Biochemist: The target is a bacterial restriction endonuclease, or possibly one domain of it. Its sequence is: MRDLPWTIEKLRALPPFEFENWAVIALGGIPNKVQVGDMGLDGRIFPVGTQPADKGSMFADDWFPIQVKQTDKVGRPDIDAFQAVMEREGENGRQRGFFVAFGYSEDAKRECAAFHKRTGRIIKLLTVQEILDEEHVQKMSLRRNGS

Our starting design is a 94-residue minibinder: SLKDVAKFSDEELEKEVRERFSSLIEKYIDELKKKKGFDESDIESVLFIVNRTIRDLASKYHDKLDSKKRSILYEILAPLRIETRNYLFSLLDQ

Predicted complex (target, then binder):
Amino acid sequence: MRDLPWTIEKLRALPPFEFENWAVIALGGIPNKVQVGDMGLDGRIFPVGTQPADKGSMFADDWFPIQVKQTDKVGRPDIDAFQAVMEREGENGRQRGFFVAFGYSEDAKRECAAFHKRTGRIIKLLTVQEILDEEHVQKMSLRRNGS
Amino acid sequence: SLKDVAKFSDEELEKEVRERFSSLIEKYIDELKKKKGFDESDIESVLFIVNRTIRDLASKYHDKLDSKKRSILYEILAPLRIETRNYLFSLLDQ
């Protein structure tokens, strides 16, 4: 009747590069084409209402970084690294980013809240289960005013 | 019903996936075009369905392809959302 849906077990078993591609595409983003990490990003997502720009101009498009880690427990060091990516270009850096994993430590969640209080920047922590249940969409807020 | 995609060339796979994608979203785009005064919120609703469609297509083909063709599959799927988005936004300017 229907093809087998994605399951937690199937996604845990993917090679890491394939898991990253799945996660980025599931969010509606564009994955990096190379298997070696570039700029510390696994993908980018462009919110509704932005126009495409030249491939080489990241600041001409309003976009958000996506980081993915195939683990049950993303920790504080992973969040610290993603913060560095978001802050790389100072005031012109990314104001919102999305992380995808199977789960997050309490310290990771706490650091995202502290980061927001300190900088106004938002890291949305998404789980694979939320994506499978389609609960992630409300958290992402891809509209221009909800960036 | 799936064809024997394991035997497809990269170009045949792209044609298959793109044709299937277009077929699945056609009615939602047609419904949007009939709506007078549609806006960004209406486009976002269609893009939600597009995202789900892309995920379902990935699931449909993934296990039928080897690792090399899976990379090609994701390269084919990745631009579909932004291409659809750009097309829908072009309709707002008309």

Where does it sit?

Structural biologist: Its second and third helices lie across a patch of target helices and loops, including the stretch near the N-terminus. The structures are computer models, and every binding effect is predicted from their interfaces, not measured.

Biochemist: Binder F48, in helix 2, rests against target V137. How does F48→I affect the favourability of binding?

Structural biologist: Predicted favourability drops sharply from the parent sequence, our best so far. No reliable pose emerges, so I can only infer that the shorter, branched isoleucine cannot replace the ring's broad surface.

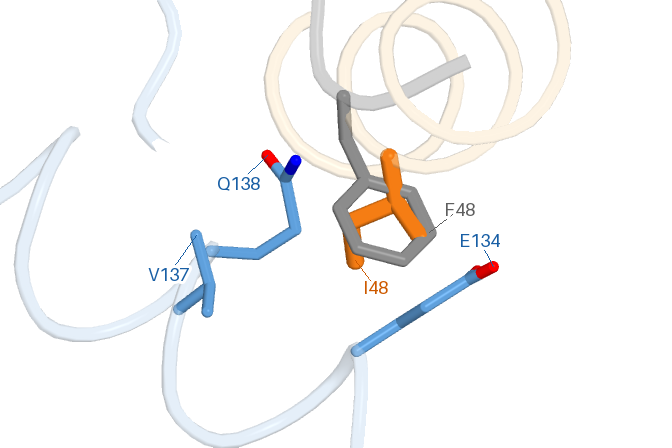
F48→I near target E134, V137 and Q138, with the old side chain gray, the new one orange and target residues blue. These views use one predicted model apiece and draw its polar contacts as dashes; the text counts only contacts that most of the models share.

Biochemist: Binder L2, in a loop, grazes target D3, while H62, in helix 2, lies against target W6 and L14 and hydrogen-bonds to E18. Is complex formation favoured by L2→I + H62→Y?

Structural biologist: It is predicted to be strongly disfavoured, and the binder's placement becomes uncertain. Tyrosine may be too long for histidine's space, but I cannot separate the two changes.

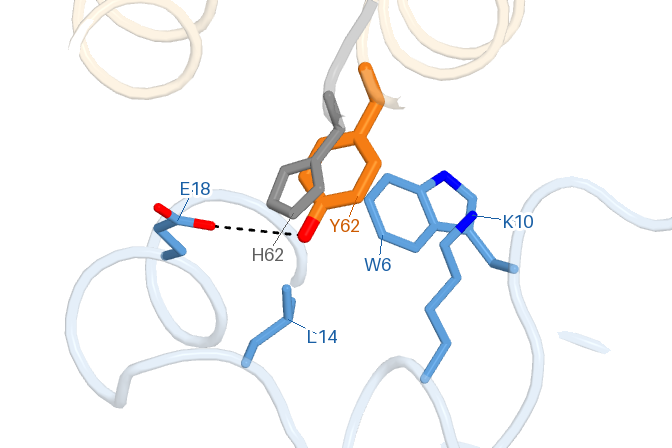
H62→Y beside target W6, K10, L14 and E18.

Biochemist: Binder N86, in helix 3, touches target P52. Does N86→L make the association less stable?

Structural biologist: Yes, much less stable in the prediction, with no dependable pose. Leucine would seem a reasonable neighbour for proline, so the contacts don't explain this.

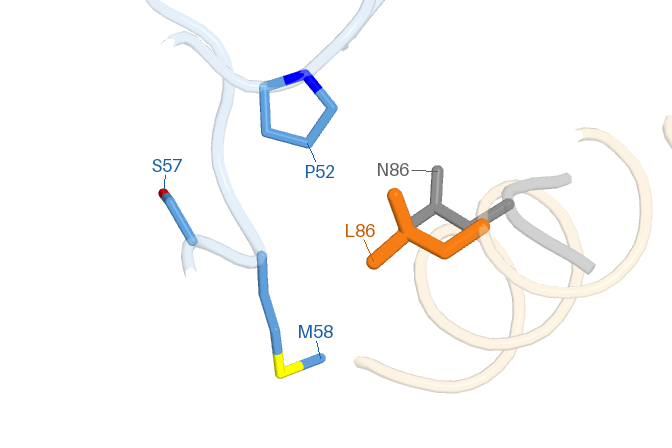
N86→L near target P52, S57 and M58.

Biochemist: Binder R70, in helix 3, lies along target E18 and forms a salt bridge with it. What happens to affinity with R70→A?

Structural biologist: Predicted affinity falls steeply, and the model finds no convincing arrangement. Alanine has neither the reach nor the positive charge to pair with that glutamate, which is the likely cost.

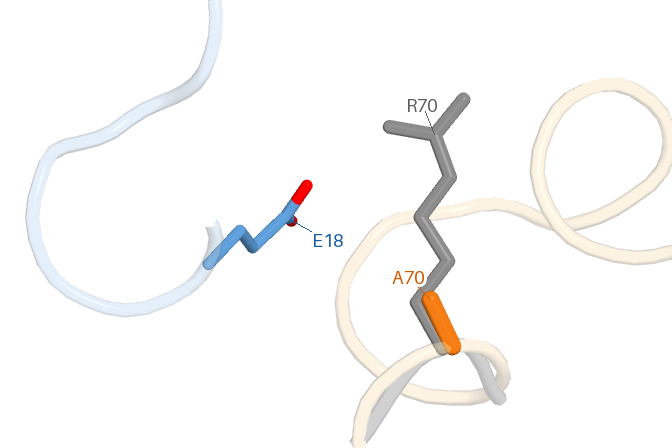
R70→A laid onto the parent's pose, with target E18.

Biochemist: Binder S71, next along, only brushes target F17. How does S71→Y affect the favourability of binding?

Structural biologist: It goes down in the prediction, though less drastically than for the earlier mutants. The pose is too uncertain to show any ring stacking; perhaps a bulky, rigid side chain fits poorly here.

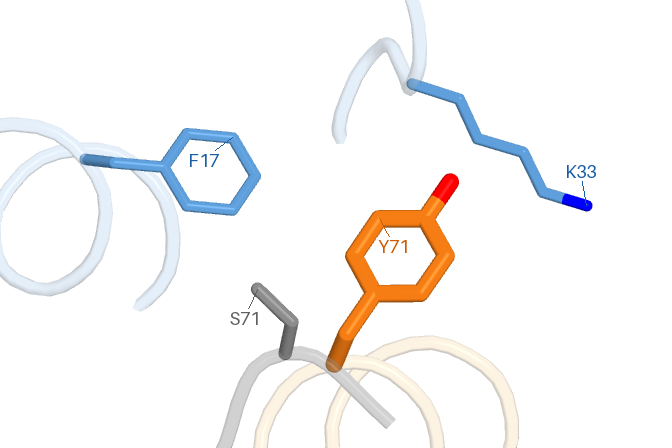
S71→Y near target F17 and K33.

Biochemist: Back to binder F48, on target V137, and H62, by target W6, L14 and E18. Does F48→V + H62→W favour complex formation?

Structural biologist: The prediction strongly disfavours it and leaves the pose unresolved. Valine may offer too little surface, as suspected for isoleucine, and tryptophan may crowd its neighbours. Either or both could be responsible.

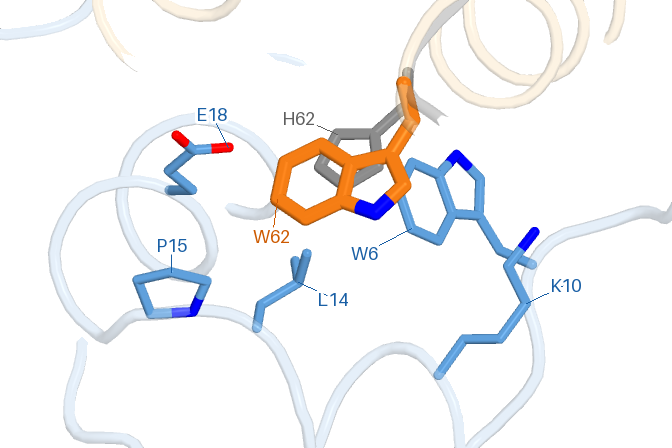
H62→W among target W6, K10, L14, P15 and E18.

Biochemist: Binder R55, in helix 2, makes a backbone hydrogen bond to target W6, a hydrogen bond to I131's backbone and a salt bridge with E134. Does R55→W destabilise the association?

Structural biologist: Yes, modelled stability is far lower, without a trustworthy pose. Arginine links separate parts of the target, and an uncharged, rigid indole probably cannot reproduce that network.

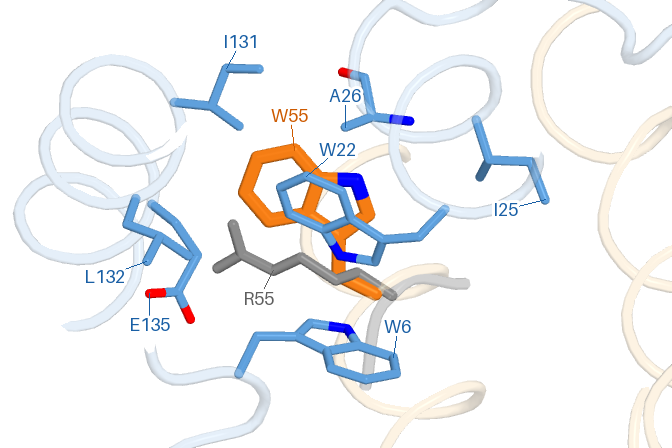
R55→W with target residues including W6, W22, I131 and L132.

Biochemist: Binder L77, in helix 3, makes glancing contact with target I25. What does L77→F do to affinity?

Structural biologist: Expected affinity falls a long way, and the binder has no clear placement. The ring might disturb local packing, but such a faint original contact explains little.

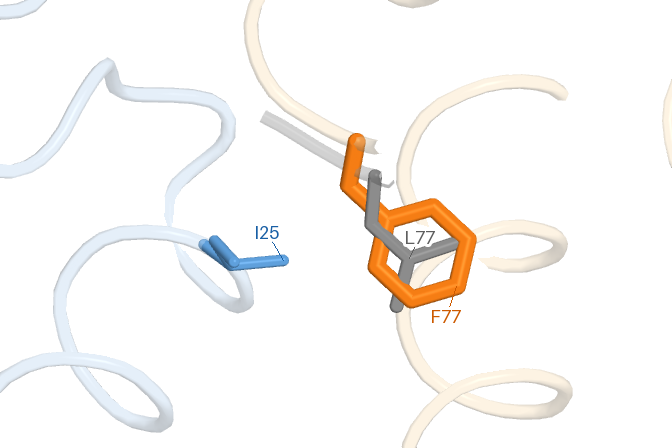
L77→F laid onto the parent's pose, beside target I25.

Biochemist: Binder R52, in helix 2, forms a salt bridge with target E134. How favourable is binding with R52→N?

Structural biologist: Far less favourable, by prediction. There is no firm pose to inspect, but asparagine is short and neutral, so losing the charge pair is a plausible cause.

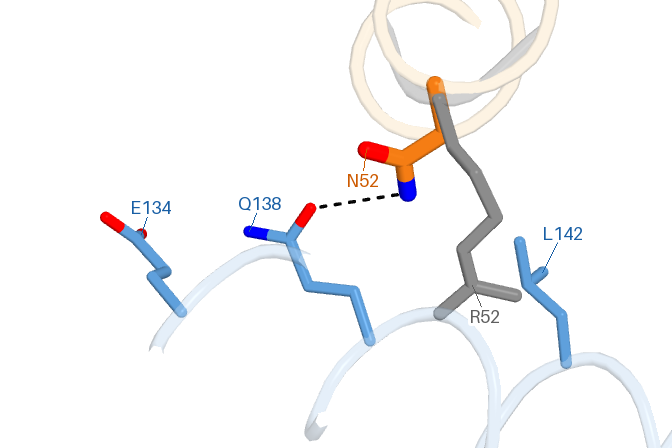
R52→N near target E134, Q138 and L142.

Biochemist: Binder S59, in helix 2, hydrogen-bonds to the backbone of target L4 and touches W6, and R70 pairs with target E18. Is complex formation favoured by S59→A + R70→M?

Structural biologist: It is heavily disfavoured in the model, which cannot settle on a pose. One change removes a hydroxyl and the other a charge. Both could matter, and this mutant cannot apportion the loss.

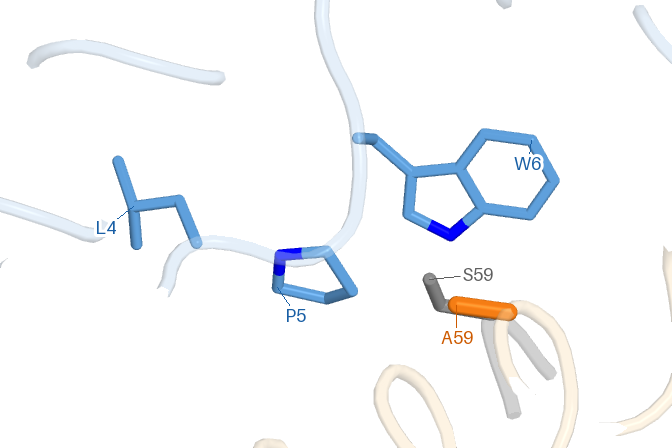
S59→A beside target L4, P5 and W6.

Biochemist: Binder D63, in helix 2, has a salt bridge with target K10. Does D63→E make the association less stable?

Structural biologist: Yes, the predicted loss is large, and the pose is doubtful. The charge is unchanged, so the extra methylene may misplace the carboxylate, though no modelled contact confirms that.

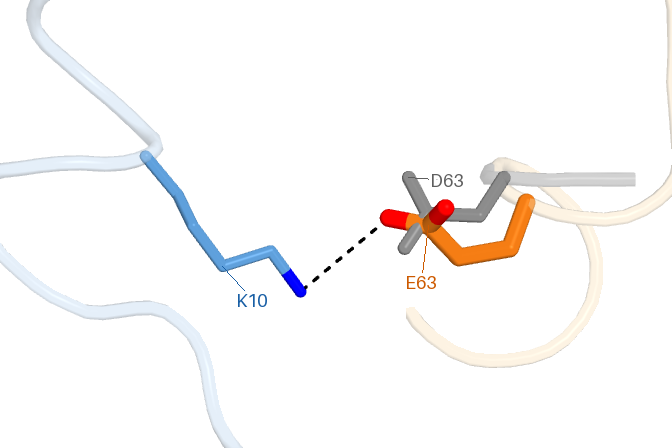
D63→E with target K10.

Biochemist: Take binder S59 alone, against target W6 and the L4 backbone. What happens to affinity with S59→D?

Structural biologist: Computed affinity plunges, again with no credible pose. Serine's hydroxyl can donate a hydrogen bond, which an ionised aspartate cannot, and a charge may be unwelcome against tryptophan.

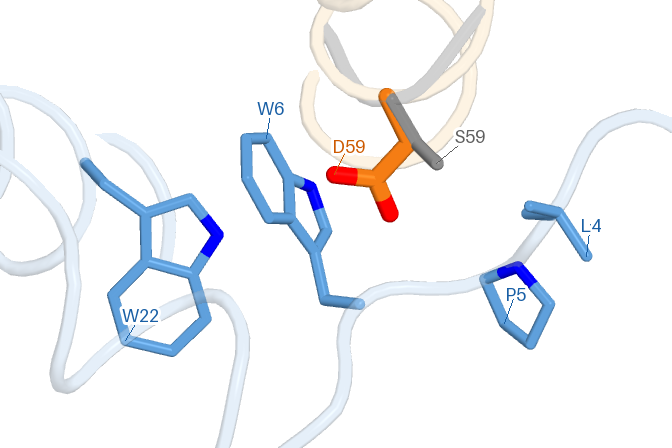
S59→D laid onto the parent's pose, near target L4, P5, W6 and W22.

Biochemist: Binder A58, in helix 2, only just reaches target W6. How does A58→M affect the favourability of binding?

Structural biologist: Predicted favourability goes up greatly, and this mutant becomes the parent sequence. Methionine nestles against target W6, W22 and I25, so its flexible, nonpolar chain probably fills space that alanine left empty. Binder Y74 trades contact with target W22 for E18, and binder R85 gains a hydrogen bond to target F46's backbone. Binder E44 loses touch with target V48.

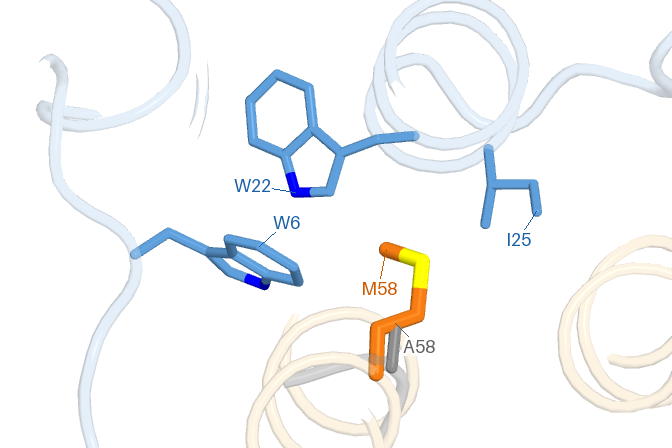
A58→M with target W6, W22 and I25.

Biochemist: In this parent, S41 in helix 2 has no persistent target contact, and S71 still skims target F17. Is complex formation favoured by S41→D + S71→Q?

Structural biologist: It is predicted to be favoured, a plain gain though smaller than the last, and both changes join the parent sequence. Binder Q71 lies against target F17 and hydrogen-bonds to N21, D41 lightly touches target R143, and binder I82 picks up target P52. Glutamine's flexibility and amide may suit this spot better than tyrosine's ring, while aspartate complements a nearby positive charge. Neither change can take the credit alone.

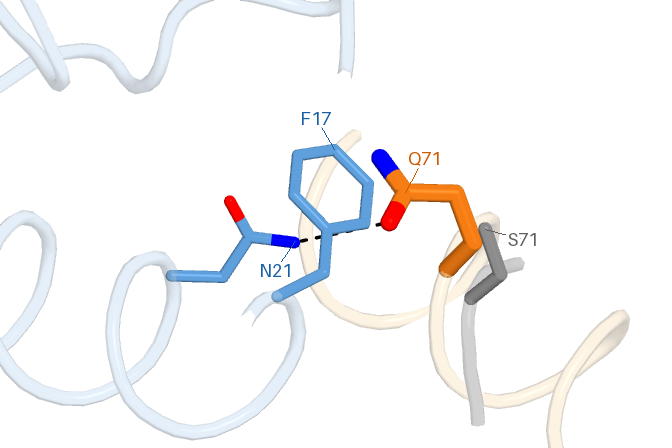
S71→Q beside target F17 and N21.

Biochemist: Binder R52 still pairs with target E134. Does R52→F make the association less stable?

Structural biologist: Yes, it is predicted to be less stable, so the parent stays. Phenylalanine makes no lasting target contact, although binder K60 gains contact with target D3. Together with the asparagine result, this suggests that the position needs a long, positive side chain.

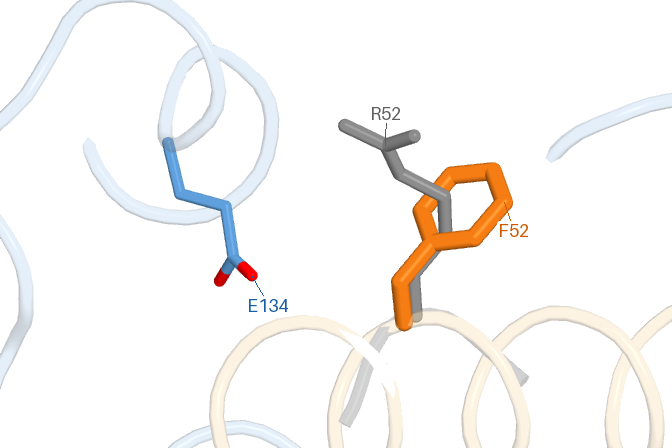
R52→F with target E134.

Biochemist: In the current parent, E40 in helix 2 forms a salt bridge with target R143, and S59 retains its contacts with target L4 and W6. What happens to affinity with E40→L + S59→A?

Structural biologist: Predicted affinity falls sharply, and the binder shifts. Its L40 finds no consistent partner, and A59 sits against target P5 instead. Binder F48 leaves target E134 and V137, and R55 loses its backbone hydrogen bond to target W6, though binder R81 gains one to target I25's backbone. The lost salt bridge and hydroxyl may both have held the helix in register; their effects aren't separable.

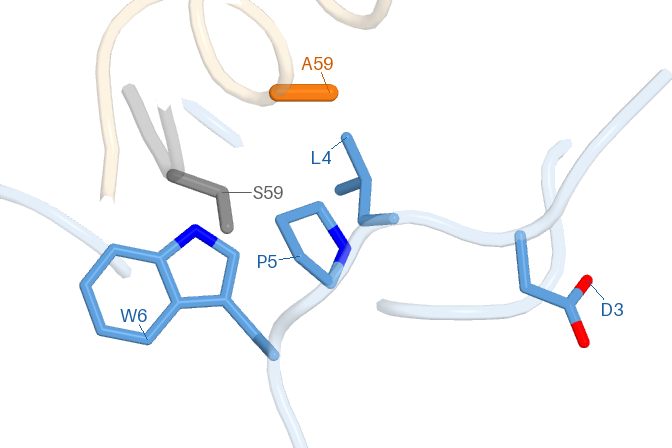
S59→A near target D3, L4, P5 and W6.

Biochemist: Which design comes out best overall?

Structural biologist: The one carrying S41→D + A58→M + S71→Q. It has a confidently modelled interface and is predicted to bind far better than the starting design. Its sequence is: SLKDVAKFSDEELEKEVRERFSSLIEKYIDELKKKKGFDEDDIESVLFIVNRTIRDLMSKYHDKLDSKKRQILYEILAPLRIETRNYLFSLLDQ

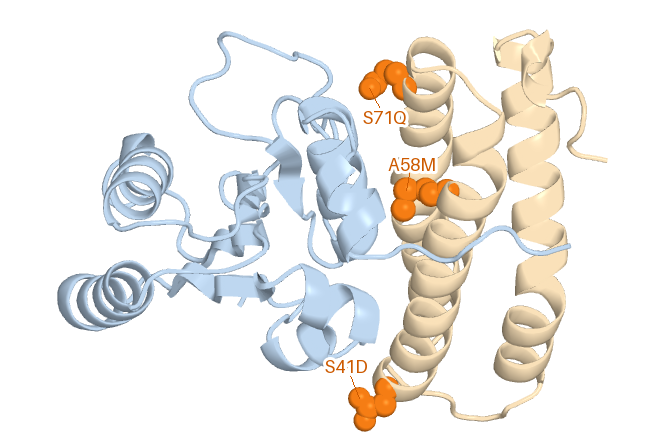
The whole final complex, with the target pale blue, the binder pale orange and side chains that differ from the start as orange spheres.

Biochemist: So what does this target want from a binder?

Structural biologist: The predictions favour a flexible hydrophobic residue at binder position 58, reaching target W6, W22 and I25, and phenylalanine at 48 against target V137. Around these they favour well-placed charges: binder R52 and R55 for target E134, R70 for target E18, and aspartate at 63 for target K10.

They also favour keeping a small hydroxyl at 59 for target L4's backbone, and asparagine at 86. Support for glutamine at 71, histidine at 62 and acidic residues at 40 and 41 comes from paired changes, so it is less certain. Binder Y74, A78, R81, I82, R85 and F89 extend the modelled interface along helix 3, but no mutant probes them.

The predictions argue against neutralising those arginines, shrinking F48, putting aspartate at 59 or even lengthening D63. New aromatic rings at 52, 55, 62, 71 and 77 all appear in mutants predicted to bind less well. Added bulk looks most useful when it is flexible and matches the target surface it reaches.